Researcher: The target is the SAF domain-containing protein from Cellulomonas.

Target sequence: MARGVGQRPHAVVVLARDVPYGATLTEQDLTVGDVALDPTIESIPAEQLEGLVGQVAGATLVVGSVLAPAQVGPAGPPLAGEVLVPLPLEPARMPAGGLTAGDRLLVVDTPAAQAEPPKETPVTLEASVARVGAPDLNGVVVVDLVAAAEDGPALAARAATGRFALVVLPAGEER

Starting binder sequence: DDAFEDEEVAKILAQVFEILVRFYPGIDDESIFNWLYKIFKRVAGIDDDEEARRYAEYFVELLVEYKKEKSQ

Predicted complex (target, then binder):
């Protein structure tokens, strides 16, 4: 009888449910899977599971996936050099496809009502979505945006006046 | 043009056209070009300046024609 040669199952950390980009891991998000993995596949030993609670997802994590060390870390957005700005969105302003954590956006300045139409290049800020709140009774959703710290005041001003439009960018490389 | 077969670029342009028609009806062609050029550089990842300019020029022409048809 040959002994078990080759890849042996190891107890590793697996996602028990979907975890959005930027969310803090809880015990309920994690479980243990006994899997045989190719050595090139990064995994986290099951005995380290409790140390992962409270860390932040650096990517969107899918239920049943083997958690890799690069997918979590001690800090989430906003990172150093960034700020977080809440942006209230009325239903008419929400993109038809909705917003989700990790989405990249352009926030385009728009003129005040009654203002002369601008003739110059639209002032545009880049931001990403850290999280999307639940709709209130009027359907308003607060979206927490992450932007470069130097853009924070301008973005906050647009949030306060409501003079902006959104362009949803394609999914790019993870930040 | 092959670059416009990219569904992602088409989605960006549709949103840009809507914003320009609705909020920037008086914008001049140079300003549209500058805006589209920046978008293509940042969003489409077109590092080659000449290539990004060609895309911006092409889409300025499309947008100008679209605005003419909408104003009729």
């Amino acid at each position: 009888m040959a002994r078990g040669v080759g890849q042996r199952p190891h107890a590793v950390v697996v996602l028990a449910r979907d975890v959005p980009y930027g969310a803090t891991l809880t015990e309920q998000d994690l479980t243990v899977g006994d899997v045989a993995l190719d050595p090139t596949i990064e995994s986290i030993p099951a005995e380290q599971l409790e140390g992962l609670v409270g860390q932040v997802a650096g990517a969107t994590l899918v239920v049943g996936s083997v958690l890799a060390p690069a997918q979590v870390g001690p800090a989430g957005p906003p990172l150093a050099g960034e700020v977080l700005v809440p942006l209230p969105l009325e239903p008419a302003r929400m993109p038809a496809g909705g917003l989700t954590a990790g989405d990249r956006l352009l926030v385009v300045d728009t003129p005040a009502a009654q203002a002369e139409p601008p003739k110059e290049t639209p002032v545009t800020l880049e931001a990403s979505v850290a999280r999307v709140g639940a709709p209130d009774l009027n359907g308003v959703v607060v979206v927490d945006l992450v932007a470069a710290a130097e853009d924070g005041p301008a973005l906050a001003a647009r949030a306060a006046t409501g003079r902006f439009a959104l362009v949803v960018l394609p999914a790019g490389e993870e930040r | 043009d092959d670059a416009f077969e990219d569904e992602e670029v088409a989605k960006i342009l549709a949103q840009v056209f809507e914003i320009l028609v609705r909020f920037y009806p008086g914008i001049d062609d140079e300003s549209i070009f500058n805006w589209l050029y920046k978008i293509f550089k940042r969003v489409a990842g077109i590092d080659d300046d000449e290539e990004a300019r060609r895309y911006a020029e092409y889409f300025v022409e499309l947008l100008v024609e679209y605005k003419k048809e909408k104003s009729q």

All structures and binding outcomes here are computational predictions, and none comes from an assay.

Determine whether predicted binding rises after F23→W + I27→E + R42→K.

Modeller: No, it falls sharply, and the mutant cannot be placed reliably on the target. In the starting binder, F23 rests on the target's T110 and P111, I27 lies against its E120 and P122, and R42 forms a salt bridge with its E126. A bulkier ring might crowd the loop, or the new glutamate might repel E120, but these effects cannot be separated.

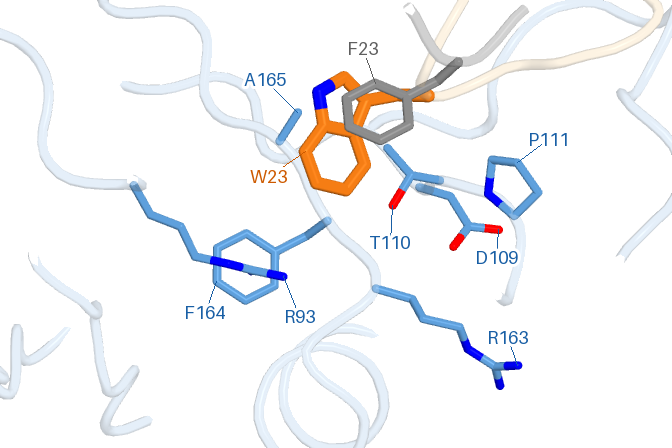
F23→W near target T110 and P111, overlaid on the earlier pose, with the old side chain gray, the new one orange and target residues blue. Only one of the repeated predictions is pictured each time, with dashes for its possible hydrogen bonds; the text goes by what most predictions agree on, which may be fewer bonds.

Researcher: Is the binder predicted to bind better with I27→L + R42→H?

Modeller: No, about the same. Leucine stays on the same target loop, now against K119, E120 and T121, while histidine gives up the salt bridge. The binder's S31 loses its hydrogen bonds to that loop, and its Y24 gains contact with target P111. We keep the starting design.

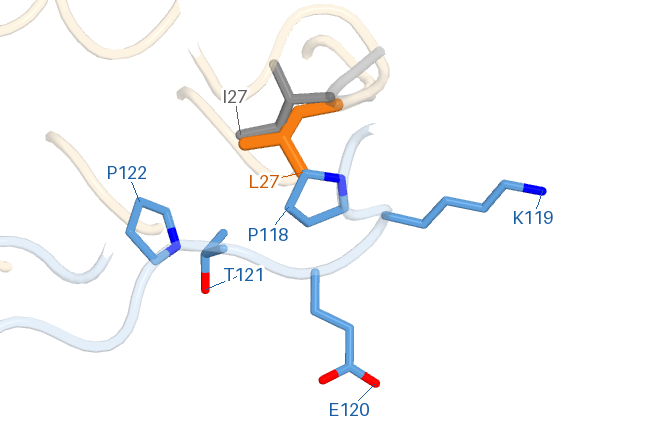
I27→L beside target K119, E120 and T121.

Researcher: Could I12→V boost affinity for the target?

Modeller: Yes, it is predicted to, and this becomes the best design so far. Both side chains sit in the binder's first helix and touch target P170. Valine is a carbon shorter and may fit more comfortably, though the contacts alone don't explain the gain.

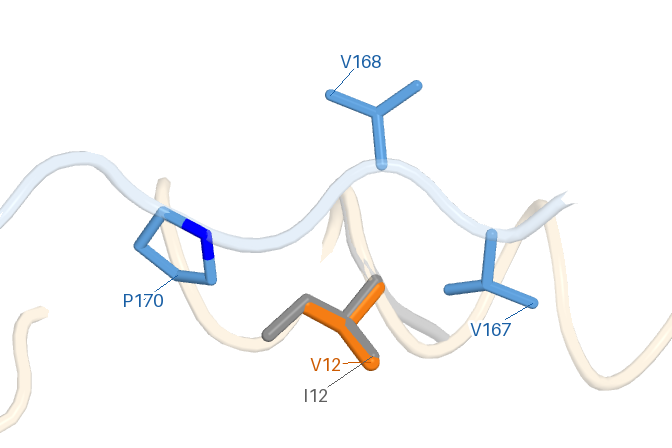
I12→V near target V167, V168 and P170.

Researcher: Would the binder bind better or worse after D2→N + G26→D + A44→L?

Modeller: Better, by prediction, so all three carry forward. Alanine 44, in the second helix, has no lasting contact, whereas leucine reaches target P170. In the binder's loop, D26 settles against target P117, which glycine only grazes. N2 stays off the interface, and binder V12 gains target L169. Fuller coverage of nonpolar surface plausibly helps, though no single change can take the credit.

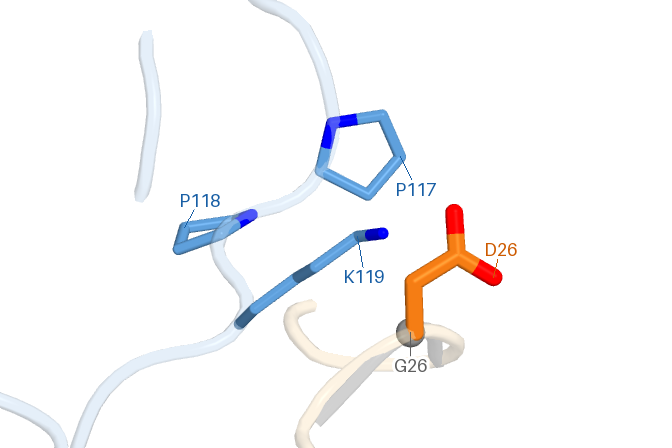
G26→D near target P117, P118 and K119.

Researcher: Determine whether predicted binding rises after F23→Y + V43→T.

Modeller: Yes, it rises, making this the best design so far. Tyrosine keeps the ring against target T110 and P111. Valine 43 lies on target L106 and L169; threonine keeps L169, hydrogen bonds to E126 and bonds through its backbone to R104. A valine-like shape with a hydroxyl seems suited to this border between nonpolar and charged residues, although Y23 may contribute too. Binder V16 and L20 also gain target V167 and P122, respectively, while hydrogen bonds to target K119 disappear.

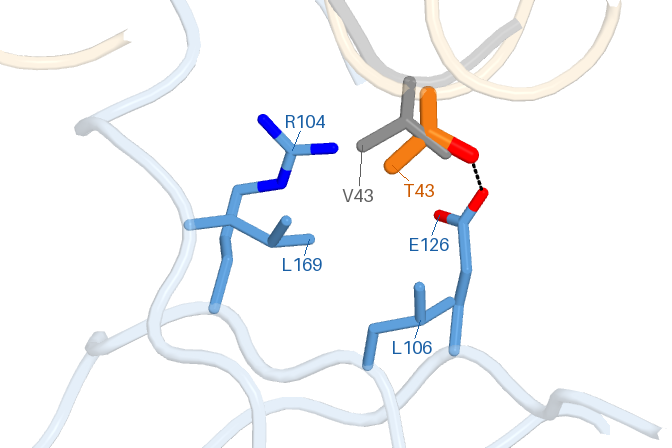
V43→T among target R104, L106, E126 and L169.

Researcher: Is the binder predicted to bind better with D1→S + A3→N + I32→L?

Modeller: No, worse. Positions 1 and 3 make no lasting contact before or after. I32, in the second helix, only brushes target T121, and leucine doesn't hold it. Despite gains elsewhere, binder L20 loses its contact with target P122 and binder W35 its hydrogen bond to that proline's backbone. Altered packing around position 32 could be responsible.

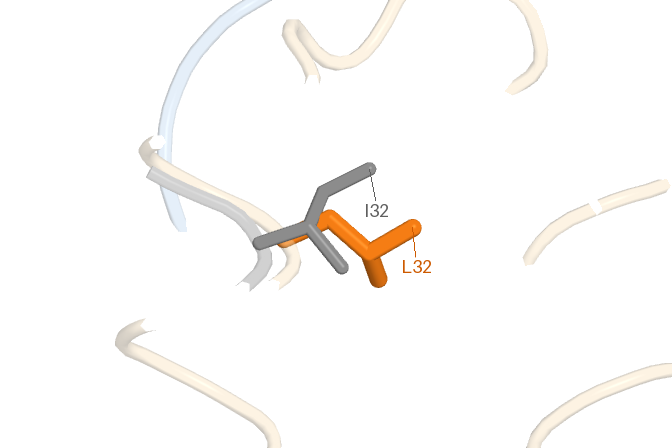
I32→L, with no target residue close enough to draw.

Researcher: Could D1→S alone boost affinity?

Modeller: No, predicted binding stays level, so it is not adopted. Neither residue engages the target steadily, and small gains elsewhere, on target L106 and P170, bring no clear benefit. This suggests the previous decline involves A3→N or I32→L.

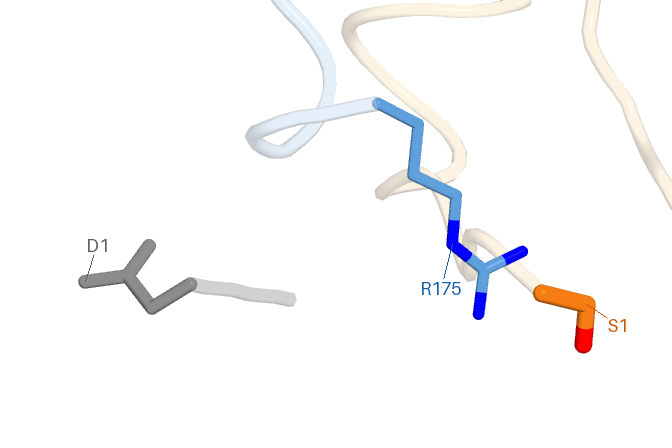
D1→S near target R175, with the old binder overlaid on the new pose.

Researcher: Would the binder bind better or worse after Y24→N + I32→T + W35→F?

Modeller: Worse, in the prediction, and it adopts a different pose. Binder Y24 normally hydrogen bonds to the backbone of target D109 and nestles among P111, P118 and P122, while W35 covers target T121, P122 and T124. Now N24 meets target V83 and L84, F35 meets G152, P153 and A156, and T32 has no steady partner. Aromatic rings stack well against prolines, and phenylalanine lacks tryptophan's hydrogen-bonding NH, so the original site probably loses its anchors.

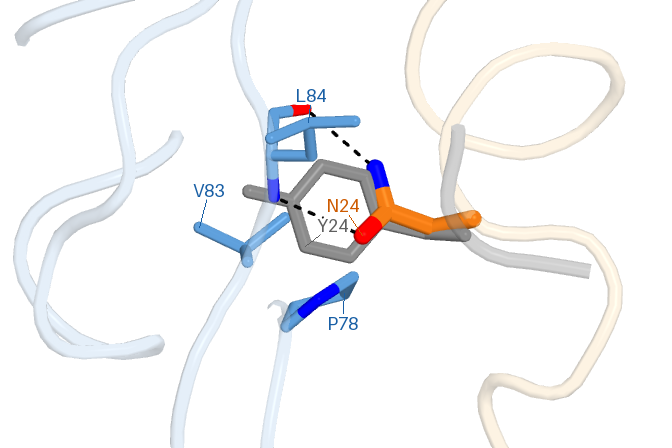
Y24→N near target P78, V83 and L84, with the old binder overlaid on the new pose.

Researcher: Determine whether predicted binding rises after E8→D + L20→V + Y23→E.

Modeller: No, it falls. D8 still touches target P170, as glutamate does. But V20 no longer reaches target P122, and E23 keeps T110 while losing P111. Binder W35 also loses its hydrogen bond to P122. Shortening a hydrophobic side chain and swapping a ring for a charge likely leave these prolines less well covered.

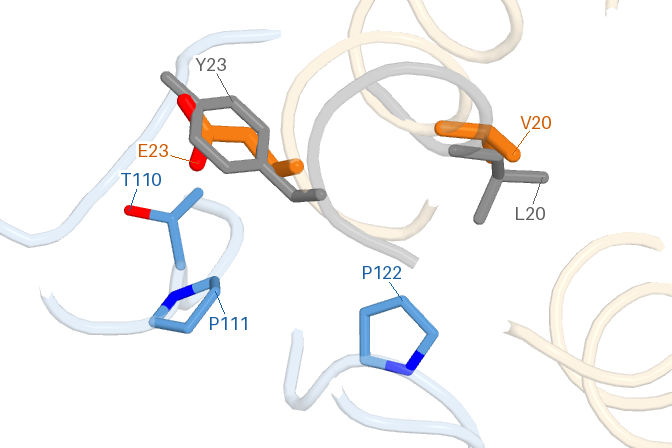
Y23→E + L20→V near target T110, P111 and P122.

Researcher: Is the binder predicted to bind better with I19→A + L20→M + T43→R?

Modeller: No, much worse, with no dependable binding arrangement. Alanine removes most of the side chain lying on target V108 and A165, and methionine replaces the leucine on P122. Arginine swaps the compact partner of target E126 for a long positive side chain beside target R104. Any of these could contribute.

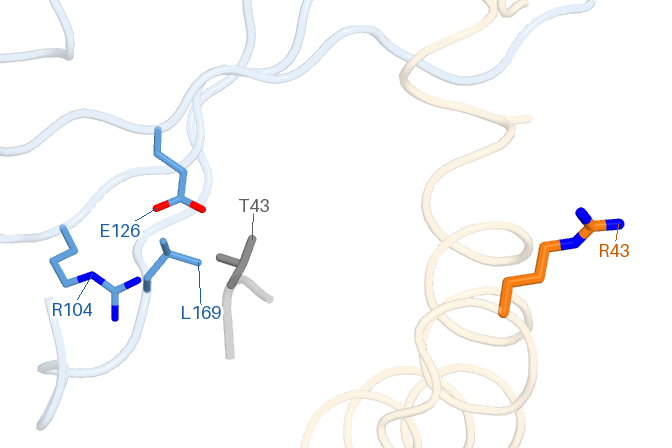
T43→R near target R104, E126 and L169, overlaid on the earlier pose.

Researcher: Could S31→D + T43→S + E50→D boost affinity?

Modeller: No, it is expected to reduce binding greatly. S43 keeps threonine's contacts with target R104 and L169 but loses the hydrogen bond to E126, perhaps because threonine's methyl helps orient the hydroxyl. D31, like serine, only skims the target loop, but brings negative charge toward a stretch containing E120. Position 50, in the third helix, stays off the interface, and binder D26 loses target P117. The blame could be shared.

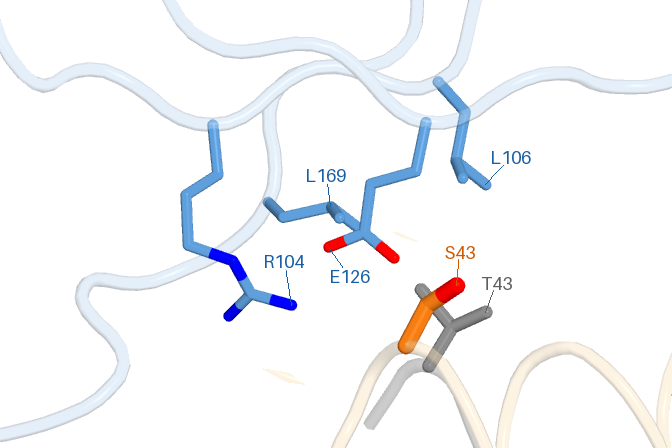
T43→S among target R104, L106, E126 and L169.

Researcher: Would the binder bind better or worse after V12→I + Y23→V + Y24→T?

Modeller: Far worse, apparently, and the predicted placement becomes uncertain. Position 12, against target L169, reverts to the less favored isoleucine. Probably more important, short branched side chains replace both tyrosines, and are unlikely to span target P111, P118 and P122 or reach the backbone of D109.

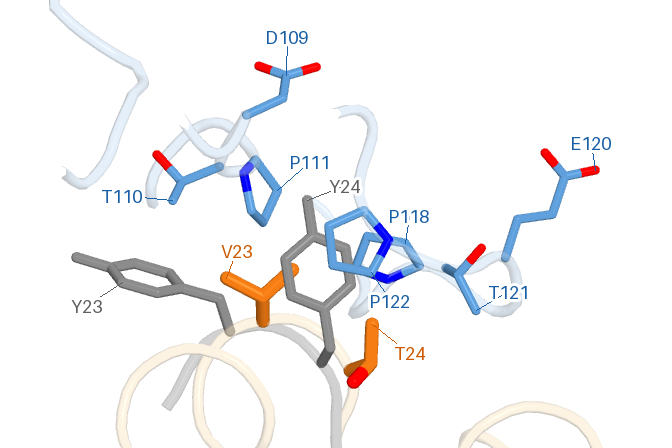
Y24→T + Y23→V near target D109, T110, P111 and P122, overlaid on the earlier pose.

Researcher: Determine whether predicted binding rises after F4→Y + L20→I.

Modeller: No, it falls steeply. Neither ring at position 4 holds the target. Isoleucine 20 loses leucine's contact with target P122, and binder W35 trades its hydrogen bond to P122 for one to T124. Valine loses P122 as well, so branching next to the backbone may suit this position poorly.

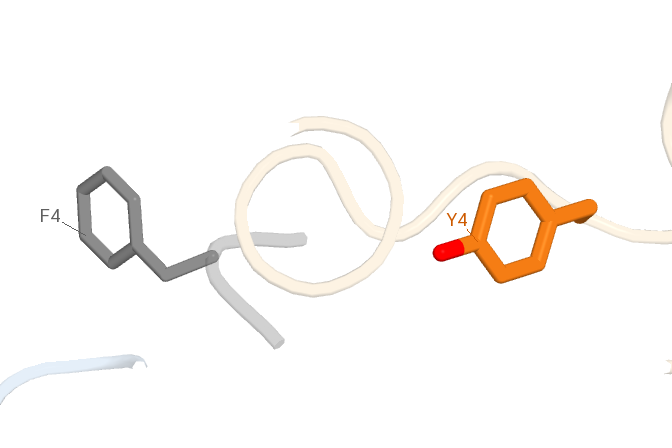
F4→Y, with the old binder overlaid on the new pose and no target residue close enough to draw.

Researcher: Is the binder predicted to bind better with S31→Q?

Modeller: No, much worse, and no trustworthy pose emerges. Serine, in the second helix, makes only glancing contact with target T121, yet this change suffices. Since the mutant containing D31 also fares badly, there may be room for only a small side chain here.

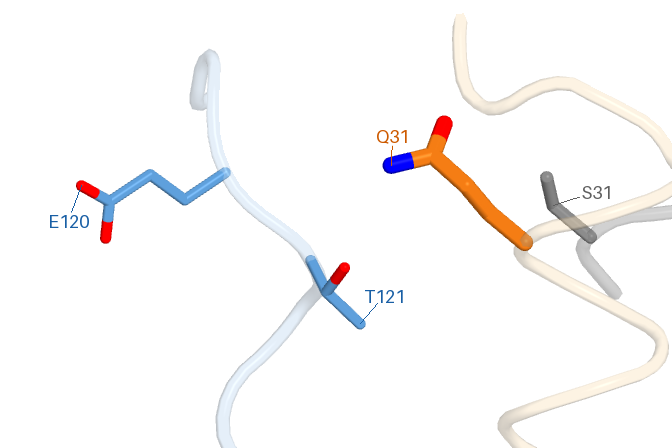
S31→Q beside target E120 and T121.

Researcher: Could D1→S + F4→Y + I27→V boost affinity?

Modeller: Yes, the prediction improves, and this is now the best design so far. V27 keeps isoleucine's contacts with target K119, E120 and T121, S1 and Y4 stay off the interface, and binder V12 regains target P170. A smaller side chain may let the loops fit more closely, but I27→V is not isolated. Tyrosine 4 being tolerated here points toward L20→I as the earlier problem.

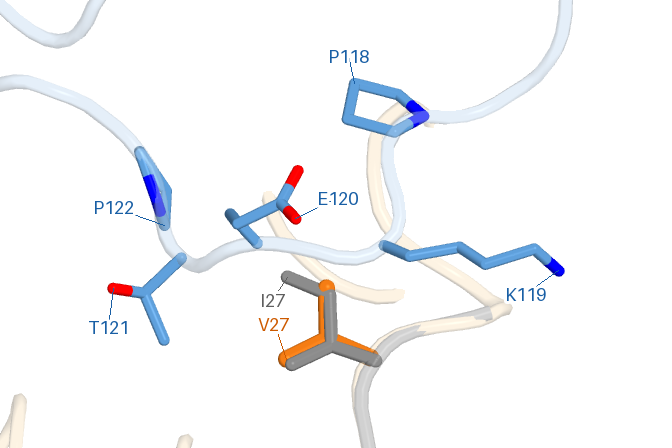
I27→V beside target K119, E120 and T121.

Researcher: Would the binder bind better or worse after R42→K?

Modeller: Neither, it should be similar, so arginine stays. By now R42 only grazes target E126, which hydrogen bonds with binder T43, and lysine has no steady contact. Together with the histidine mutant, this suggests the original salt bridge is dispensable.

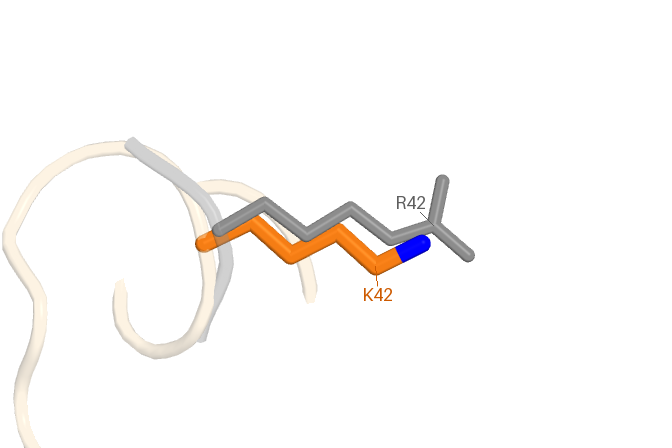
R42→K, with no target residue close enough to draw.

Researcher: Determine whether predicted binding rises after G45→E.

Modeller: No, it drops heavily, leaving no reliable pose. G45 has no lasting target contact, so the explanation may lie in the fold. It sits just past the second helix, where glycine can take backbone angles that other residues resist, and replacing it could displace binder T43 and L44.

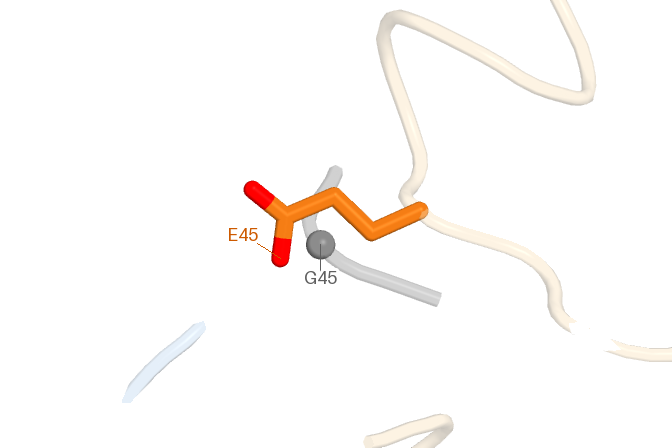
G45→E, with no target residue close enough to draw.

Researcher: Is the binder predicted to bind better with A3→N + D6→S + K11→N?

Modeller: No, about the same, so none is kept. These first-helix positions have no steady target contact before or after. Tolerance of N3 here makes I32→L the likelier cause of that earlier decline.

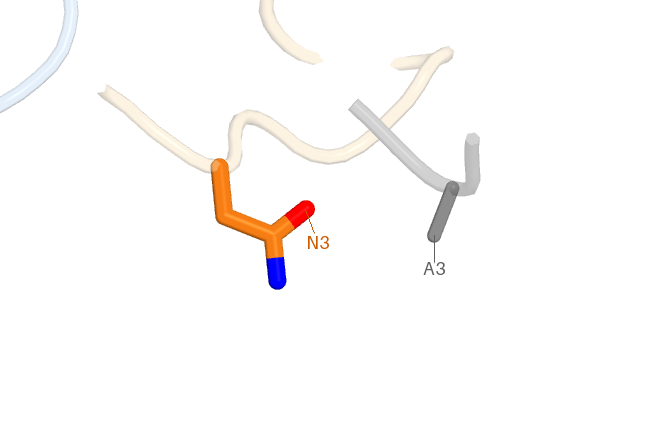
A3→N, with the old binder overlaid on the new pose and no target residue close enough to draw.

Researcher: Which design is best overall?

Modeller: The one carrying D1→S + D2→N + F4→Y + I12→V + F23→Y + G26→D + I27→V + V43→T + A44→L. It is predicted to bind far better than the start, with a confidently modelled interface.

Final sequence: SNAYEDEEVAKVLAQVFEILVRYYPDVDDESIFNWLYKIFKRTLGIDDDEEARRYAEYFVELLVEYKKEKSQ

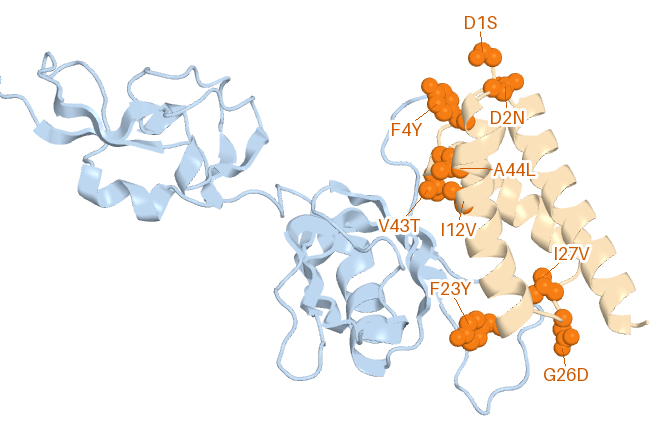
The final complex, with the target pale blue, the binder pale orange and side chains that differ from the start as orange spheres.

Researcher: What does this target want from a binder?

Modeller: The predictions favor nonpolar coverage of its prolines and strands, supported by well-placed hydrogen bonds. On the target's proline-rich loop, that means aromatic rings at binder 23, 24 and 35, with Y24 and W35 bonding to the target backbone, plus leucine at 20 and a compact hydrophobic residue at 27. Along the strands, binder V16, I19 and I39 cover target V167, V108 and L106, while binder Q15 bonds to the backbone of V168. Around target L169 and P170, the favored binder residues are V12, L44 and T43, whose hydroxyl reaches target E126.

The predictions argue against enlarging binder S31 or replacing G45, each heavily penalized alone. From combined changes, they also discourage shrinking the aromatics or I19, putting valine or isoleucine at 20, and replacing T43 with serine or arginine. Binder positions 1, 3, 6, 11 and 42 appear more forgiving.